# A nanobody against a Devosia monooxygenase

The target is antibiotic biosynthesis monooxygenase from Devosia sp.

Target sequence: MKYVIGWLRMKPGRRDDLLARIRPFAAASREEEGVIFFEVNPSDAEADVVTFVECYESEAVHQRHLATPEHDVLLADIALMGIGGRFHHIYPERTDTHDLAF

Starting nanobody, numbered sequentially: QVQLQESGGGLVQPGGSLRLSCAASGSDISEYLLGWYRQAPGKQREPVAISISDDLASYAEPVKGRFTISRDNAQNKVYLQMNSLKPEDTAVYYCWLIRRSNGAESWGQGTQVTVSS

Co-folded model of the target and the binder:
């Protein structure tokens, strides 16, 4: 199991443009075999920042996702509209899951 | 590790043309997205053109219709054909790669393009 958590900083005024590109990509990514979840949201704290939370069954699944033509197009959009980002690749030794039902 | 070397820069008059070349060594460029960035004096480095695949590319708005990026995977080279050059195109042009598998970037040392009367 692999988690990816990160953020992209966009050029001023370009966050909504990127979100419009990323949301269909995120929806398609959730349909890929072995993608457990893929979430993208605007940051509450920073107006030009988009946040990512991703989970894959394995490194091989993540690498297959990164190699898709759709990912290549998105990476080009990010390079044109963004100024930088940071992504953490997390390889958990243990995961405890707790469901809340209220 | 990929190493990049740009060539083809120089001095050209407005309306002229130049062709930049970038030679890659150390890895097969088919594993990468490829592009050109530029940096004018006193400005931040900005993207110019990105080759997504053999037949798909993206361009920054100021250069659309004037610049064409291409790649030759067999020779490990990427090119930038620059037509209808303007004084505002004056910059250092950098070849750029990003590996799809891990996001690792490689940058060339740059080649100067000067568009002046």

Every structure and binding effect described here is a computational prediction, not a measurement.

## The CDR loops and the target's helical face

Problem: Binder R100, in CDR3, lies against target D72 and forms a salt bridge with it. What does R100P do?

Solution: The mutation is predicted to be damaging, and the model cannot place the mutant reliably. Proline has no positive charge to offer the aspartate and restricts the backbone, either of which could matter.

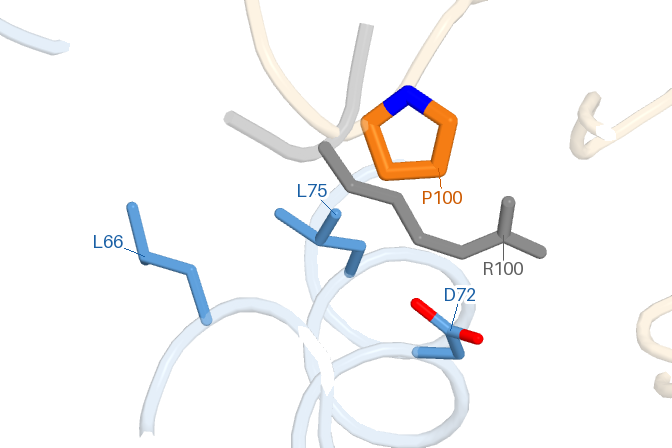
R100P near target L66, D72 and L75, with the old side chain gray, the new one orange and target residues blue. In every panel, a dashed line is a polar contact in that particular model; the text follows the consensus of the predictions, so the two can differ.

Problem: Binder L33 in CDR1 contacts target D72 and L75. In CDR2, I52 meets target D72, V73 and A76, S58 grazes A76 and L80, and Y59 grazes L80. How does L33N/I52F/S58I/Y59F fare?

Solution: By the model, it is much less likely to bind, and no dependable complex emerges. Polar asparagine may suit the target leucine poorly, or phenylalanine may crowd the helix, but the mutations cannot be separated.

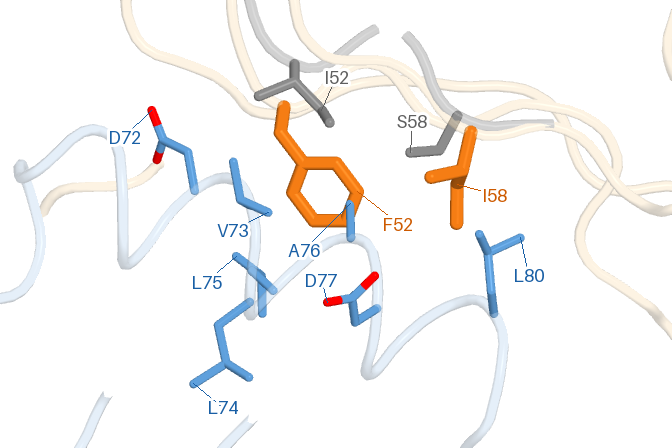
I52F and S58I overlaid on the earlier pose, near target D72, V73, A76 and L80.

Problem: Binder G103, in CDR3, makes no lasting contact with the target. What follows from G103L?

Solution: The change is predicted to be advantageous, and this mutant becomes the incumbent. The new leucine rests against target L75, probably covering nonpolar surface that glycine, with no side chain, could not reach.

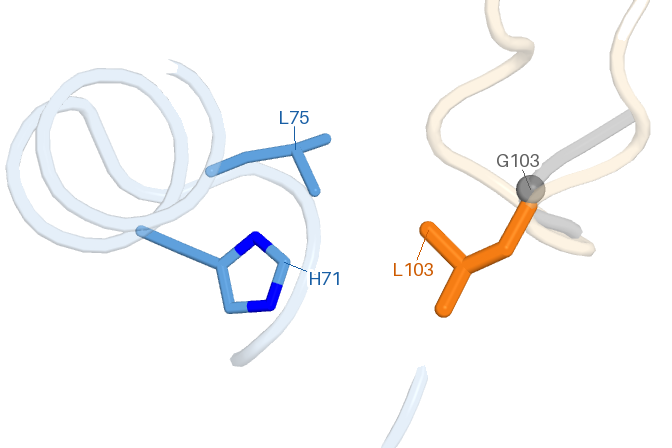
G103L beside target H71 and L75.

Problem: Binder L34 in CDR1 and D55 in CDR2 have no regular target partner, while L56 just brushes target V73. How does L34A/D55S/L56R compare with the incumbent?

Solution: It is more likely to bind, by the model, and is carried forward. R56 sits more fully against target V73, while A34 and S55 stay out of contact. Trading an acid for a base near target D72 may help, though no single mutation can take the credit.

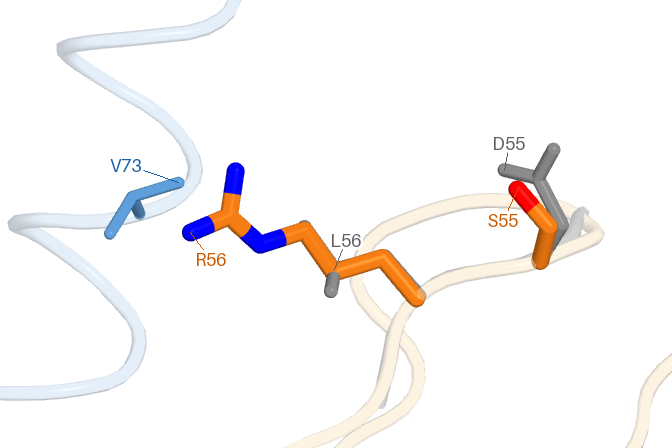
L56R and D55S with target V73.

## The edges of the interface

Problem: Binder S53, in CDR2, does not consistently reach the target. What is the effect of S53N?

Solution: It is predicted to be tolerated, with little difference either way, so the incumbent stays. Asparagine finds no partner either, as might be expected of a small polar swap outside the contact surface.

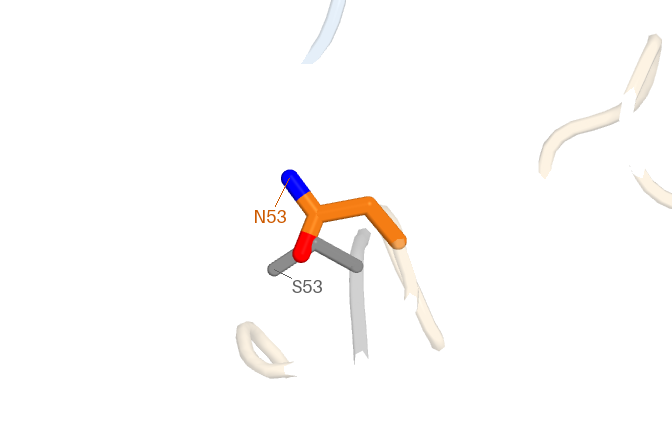
S53N, with no target residue close enough to draw.

Problem: Binder E31 in CDR1, D54 in CDR2 and A104 in CDR3 lack stable target contacts, and S58 lightly touches target A76 and L80. What happens with E31L/D54E/S58A/A104I?

Solution: The set is predicted to be advantageous and becomes the incumbent. A58 only skims target L80, and the other new residues remain off the target, so the contacts do not explain the gain.

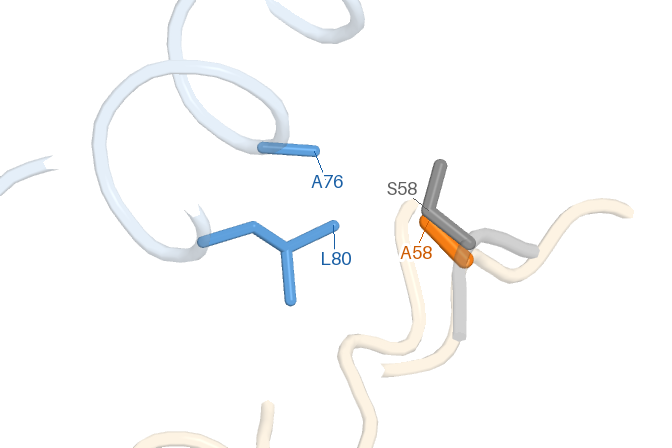
S58A near target A76 and L80.

## CDR3 and the nonpolar patch

Problem: Binder R100 still pairs its charge with target D72. How does R100M fare?

Solution: The mutant is far less likely to bind, by the model. Methionine still touches target D72, but the salt bridge is gone. Binder L33 also loses D72, and the backbone hydrogen bond between binder S101 and target Q63 disappears. A long side chain alone seems insufficient, which points to the charge as important.

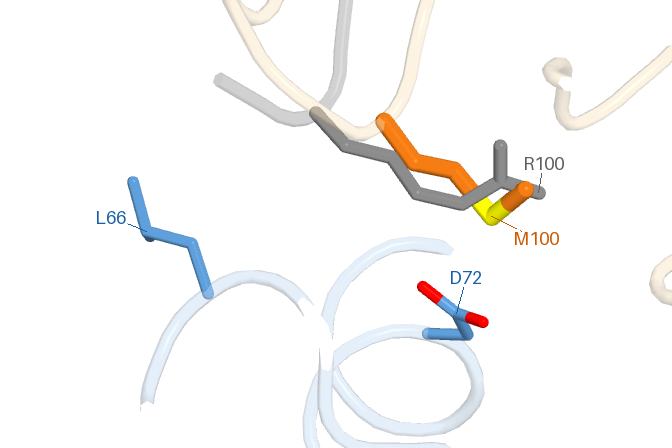
R100M with target L66 and D72.

Problem: Binder I50, in CDR2, covers target A76, A79 and L80. R100 bridges to target D72, and S101 has its backbone hydrogen bond with target Q63. What does I50V/R100L/S101L do?

Solution: The combination is predicted to be severely damaging, and the mutant's position on the target is uncertain. Losing the arginine could be enough, given the earlier substitutions there, so this says little about the other mutations.

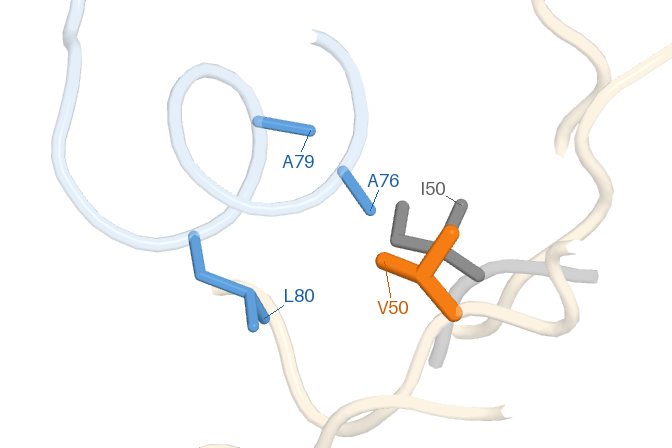
I50V beside target A76, A79 and L80.

Problem: Binder I50 lies on target A76, A79 and L80, S101 bonds with target Q63, and L103 meets target L75. What is the outcome of I50Y/S101Y/L103Y?

Solution: By the model, binding becomes much less likely, with no trustworthy arrangement of the two proteins. Tyrosine rings may be too bulky for a surface fitted by smaller side chains, but which one is responsible is unknown.

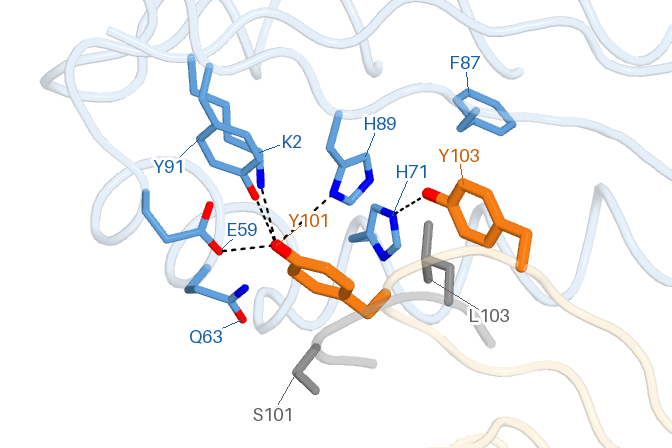
S101Y and L103Y with target residues including Q63, H71, F87 and H89.

Problem: Binder L33 now touches target D72, L75 and A76, while I50 covers A76, A79 and L80 and L103 adjoins L75. How does L33Y/I50W/L103T compare?

Solution: It is predicted to be highly damaging, and the model settles on no clear binding mode. The large rings may hold the nanobody away from the helix, and threonine offers target L75 less nonpolar surface. Neither idea is tested separately.

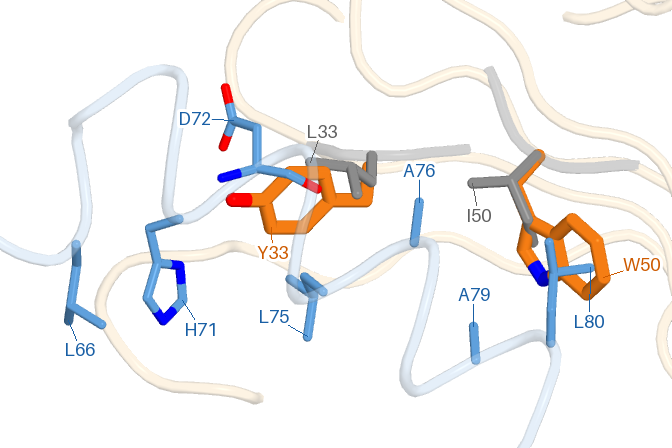
I50W and L33Y overlaid on the earlier pose, near target D72, L75, A76, A79 and L80.

## The helix around target D72 and A76

Problem: In the incumbent, binder I52 contacts target D72 and A76. What comes of I52M?

Solution: This mutant is more likely to bind, by the model, and takes over as the incumbent. M52 reaches target V73 as well as D72 and A76. Binder R56 gains a salt bridge with target D72 and a hydrogen bond to the backbone of target P69, although binder W96 loses touch with target A79. Flexible, unbranched methionine may let CDR2 settle so that the arginine can reach these partners.

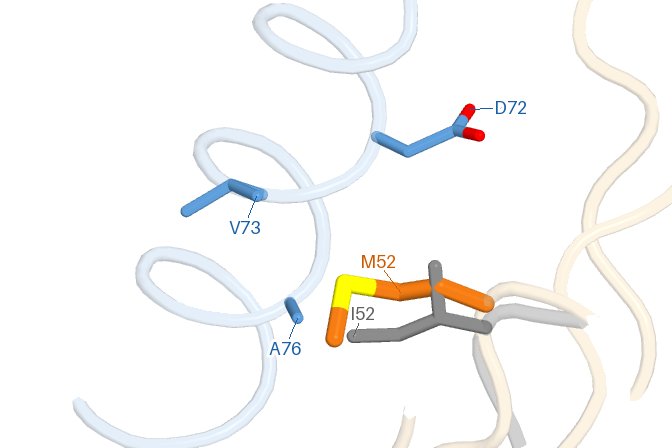
I52M against target D72, V73 and A76.

Problem: Binder I50 rests on target A76, A79 and L80, S101 bonds with target Q63, and L103 touches target L75. What does I50W/S101I/L103I do?

Solution: The predicted damage is large, and no credible complex is found. Every mutant with an aromatic ring at binder position 50 has fared similarly, which suggests limited room there, though each carried other mutations.

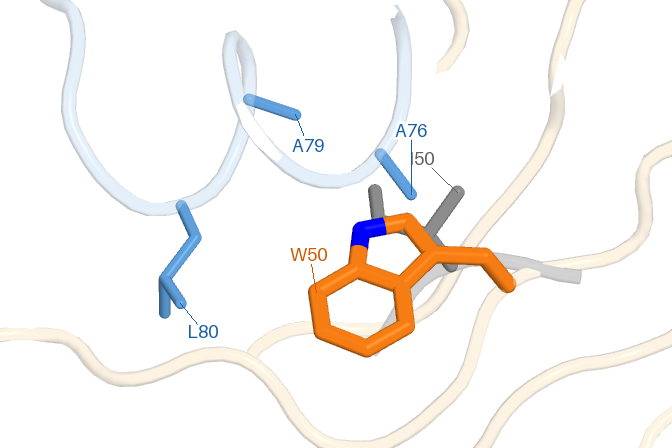
I50W with target A76, A79 and L80.

Problem: Binder R100, like R56, forms a salt bridge with target D72. What is the effect of R100D?

Solution: The mutant is much less likely to bind, by the model. D100 contacts target L66 instead, while binder S101 loses its bond with target Q63 and binder L103 leaves target L75. Repulsion between the aspartates plausibly displaces CDR3, although neutral replacements also did poorly, so the missing positive charge may be enough.

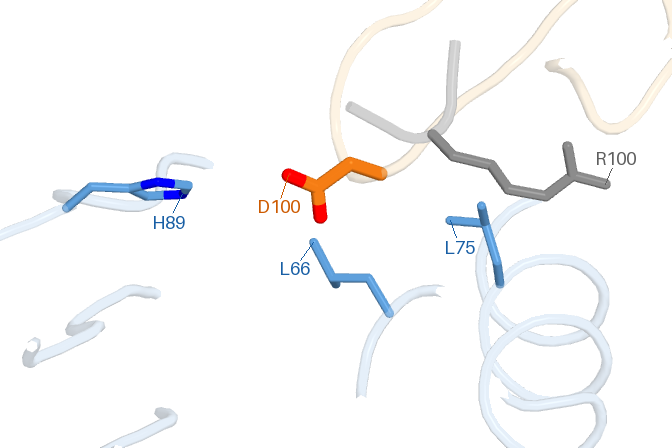
R100D near target L66, L75 and H89, with the old binder overlaid on the new pose.

Problem: Binder I50 spans target A76, A79 and L80. How does I50V fare alone?

Solution: It is predicted to be tolerated, about level with the incumbent, which is retained. Valine keeps target A76 and L80 but falls short of A79, which binder W96 now touches. That may offset the shorter side chain. The result also suggests that valine was not the main trouble in I50V/R100L/S101L.

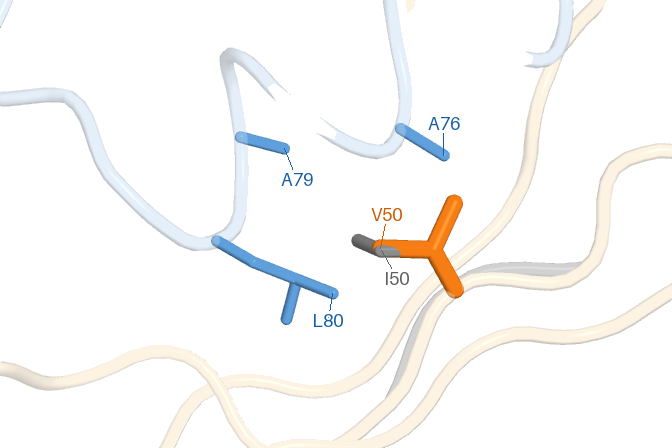
I50V against target A76, A79 and L80.

## Contacts from target Q63 to L75

Problem: Binder L33 contacts target D72 and L75. R56 lies against target P69, hydrogen-bonds to its backbone and pairs with D72. S101 bonds with target Q63, and L103 meets L75. What happens with L33Q/R56M/S101E/L103F?

Solution: Together they are predicted to be very damaging. Q33 keeps the leucine's contacts and adds a hydrogen bond to the target D72 backbone, E101 keeps the Q63 bond, and F103 reaches target L66, H71 and L75. However, M56 merely grazes target P69 and V73, and binder P47 and I50 lose target A79. Losing the arginine's polar bonds may outweigh the new contacts, though that mutation is not isolated.

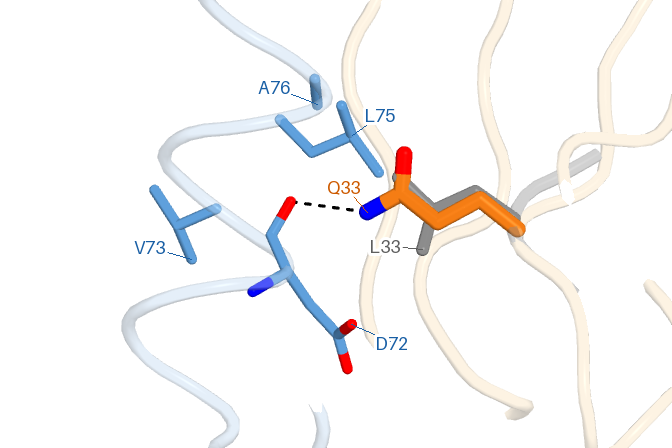
L33Q with target D72, V73, L75 and A76.

Problem: Binder M52 touches target D72, V73 and A76, E54 has no persistent partner, and L103 sits against target L75. How does M52L/E54G/L103G compare?

Solution: By the model, it is less likely to bind. L52 keeps target D72 and V73 but loses A76, and neither glycine engages the target. Binder I50 loses target A79, and R56 loses its salt bridge and hydrogen bond. The decline fits the earlier gains from M52 and L103, both removed here.

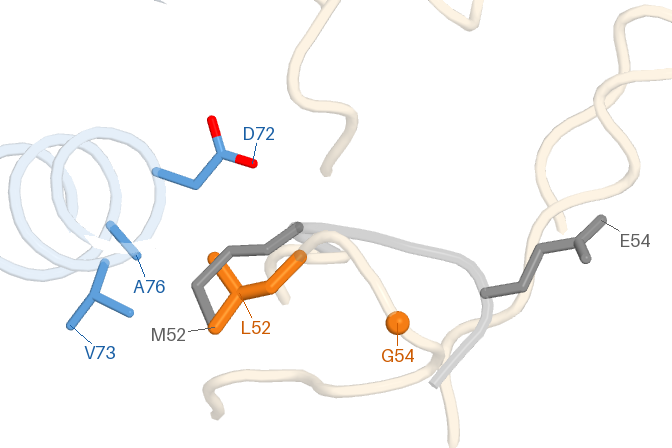
M52L and E54G near target D72, V73 and A76.

Problem: Binder L33 contacts target D72 and L75, R56 engages target P69 and D72, and R100 also pairs with D72. What does L33V/R56W/R100M do?

Solution: Heavy damage is predicted, and the mutant cannot be positioned with any certainty. Neither replacement for arginine can form a salt bridge with target D72. Since R100M alone was already very costly, the effects of the other mutations remain unclear.

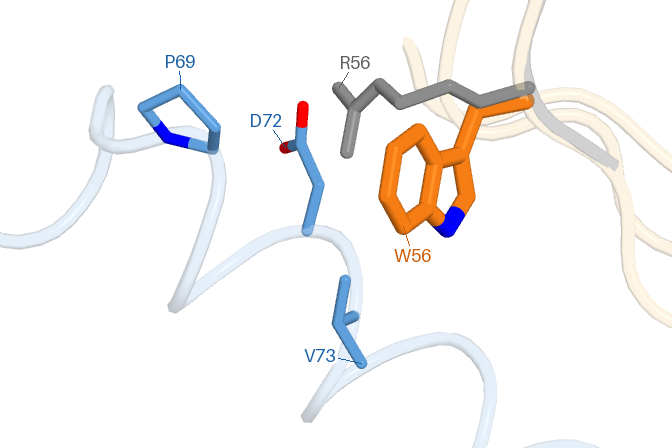
R56W overlaid on the earlier pose, near target P69, D72 and V73.

## What this target wants

The best design overall carries E31L/L34A/I52M/D54E/D55S/L56R/S58A/G103L/A104I. By the model, it is far more likely to bind than the starting nanobody, and its interface is predicted with confidence.

Final sequence: QVQLQESGGGLVQPGGSLRLSCAASGSDISLYLAGWYRQAPGKQREPVAISMSESRAAYAEPVKGRFTISRDNAQNKVYLQMNSLKPEDTAVYYCWLIRRSNLIESWGQGTQVTVSS

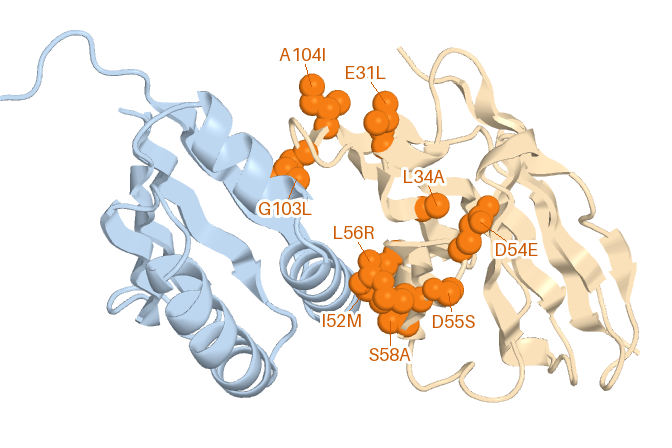
The final complex, with the target pale blue, the binder pale orange and side chains that differ from the start as orange spheres.

The predictions favor positive charge directed at target D72. Binder R100 has the strongest support, since every replacement was predicted to be damaging. R56 adds a salt bridge and a hydrogen bond to the target P69 backbone, although it was never changed alone. Binder S101 bonds with target Q63 through the backbone, a contact that glutamate also preserved.

Around these polar bonds, the predictions favor medium-sized nonpolar side chains: binder L33 and L103 against target L75, M52 across target D72, V73 and A76, and isoleucine or valine at position 50 over target A76 and L80. Framework P47 completes the patch at target A79 and L80.

They disfavor a neutral or acidic residue at binder position 100. Aromatic rings at positions 33, 50, 52, 56, 101 and 103 also look best avoided, though that evidence comes only from combined mutations.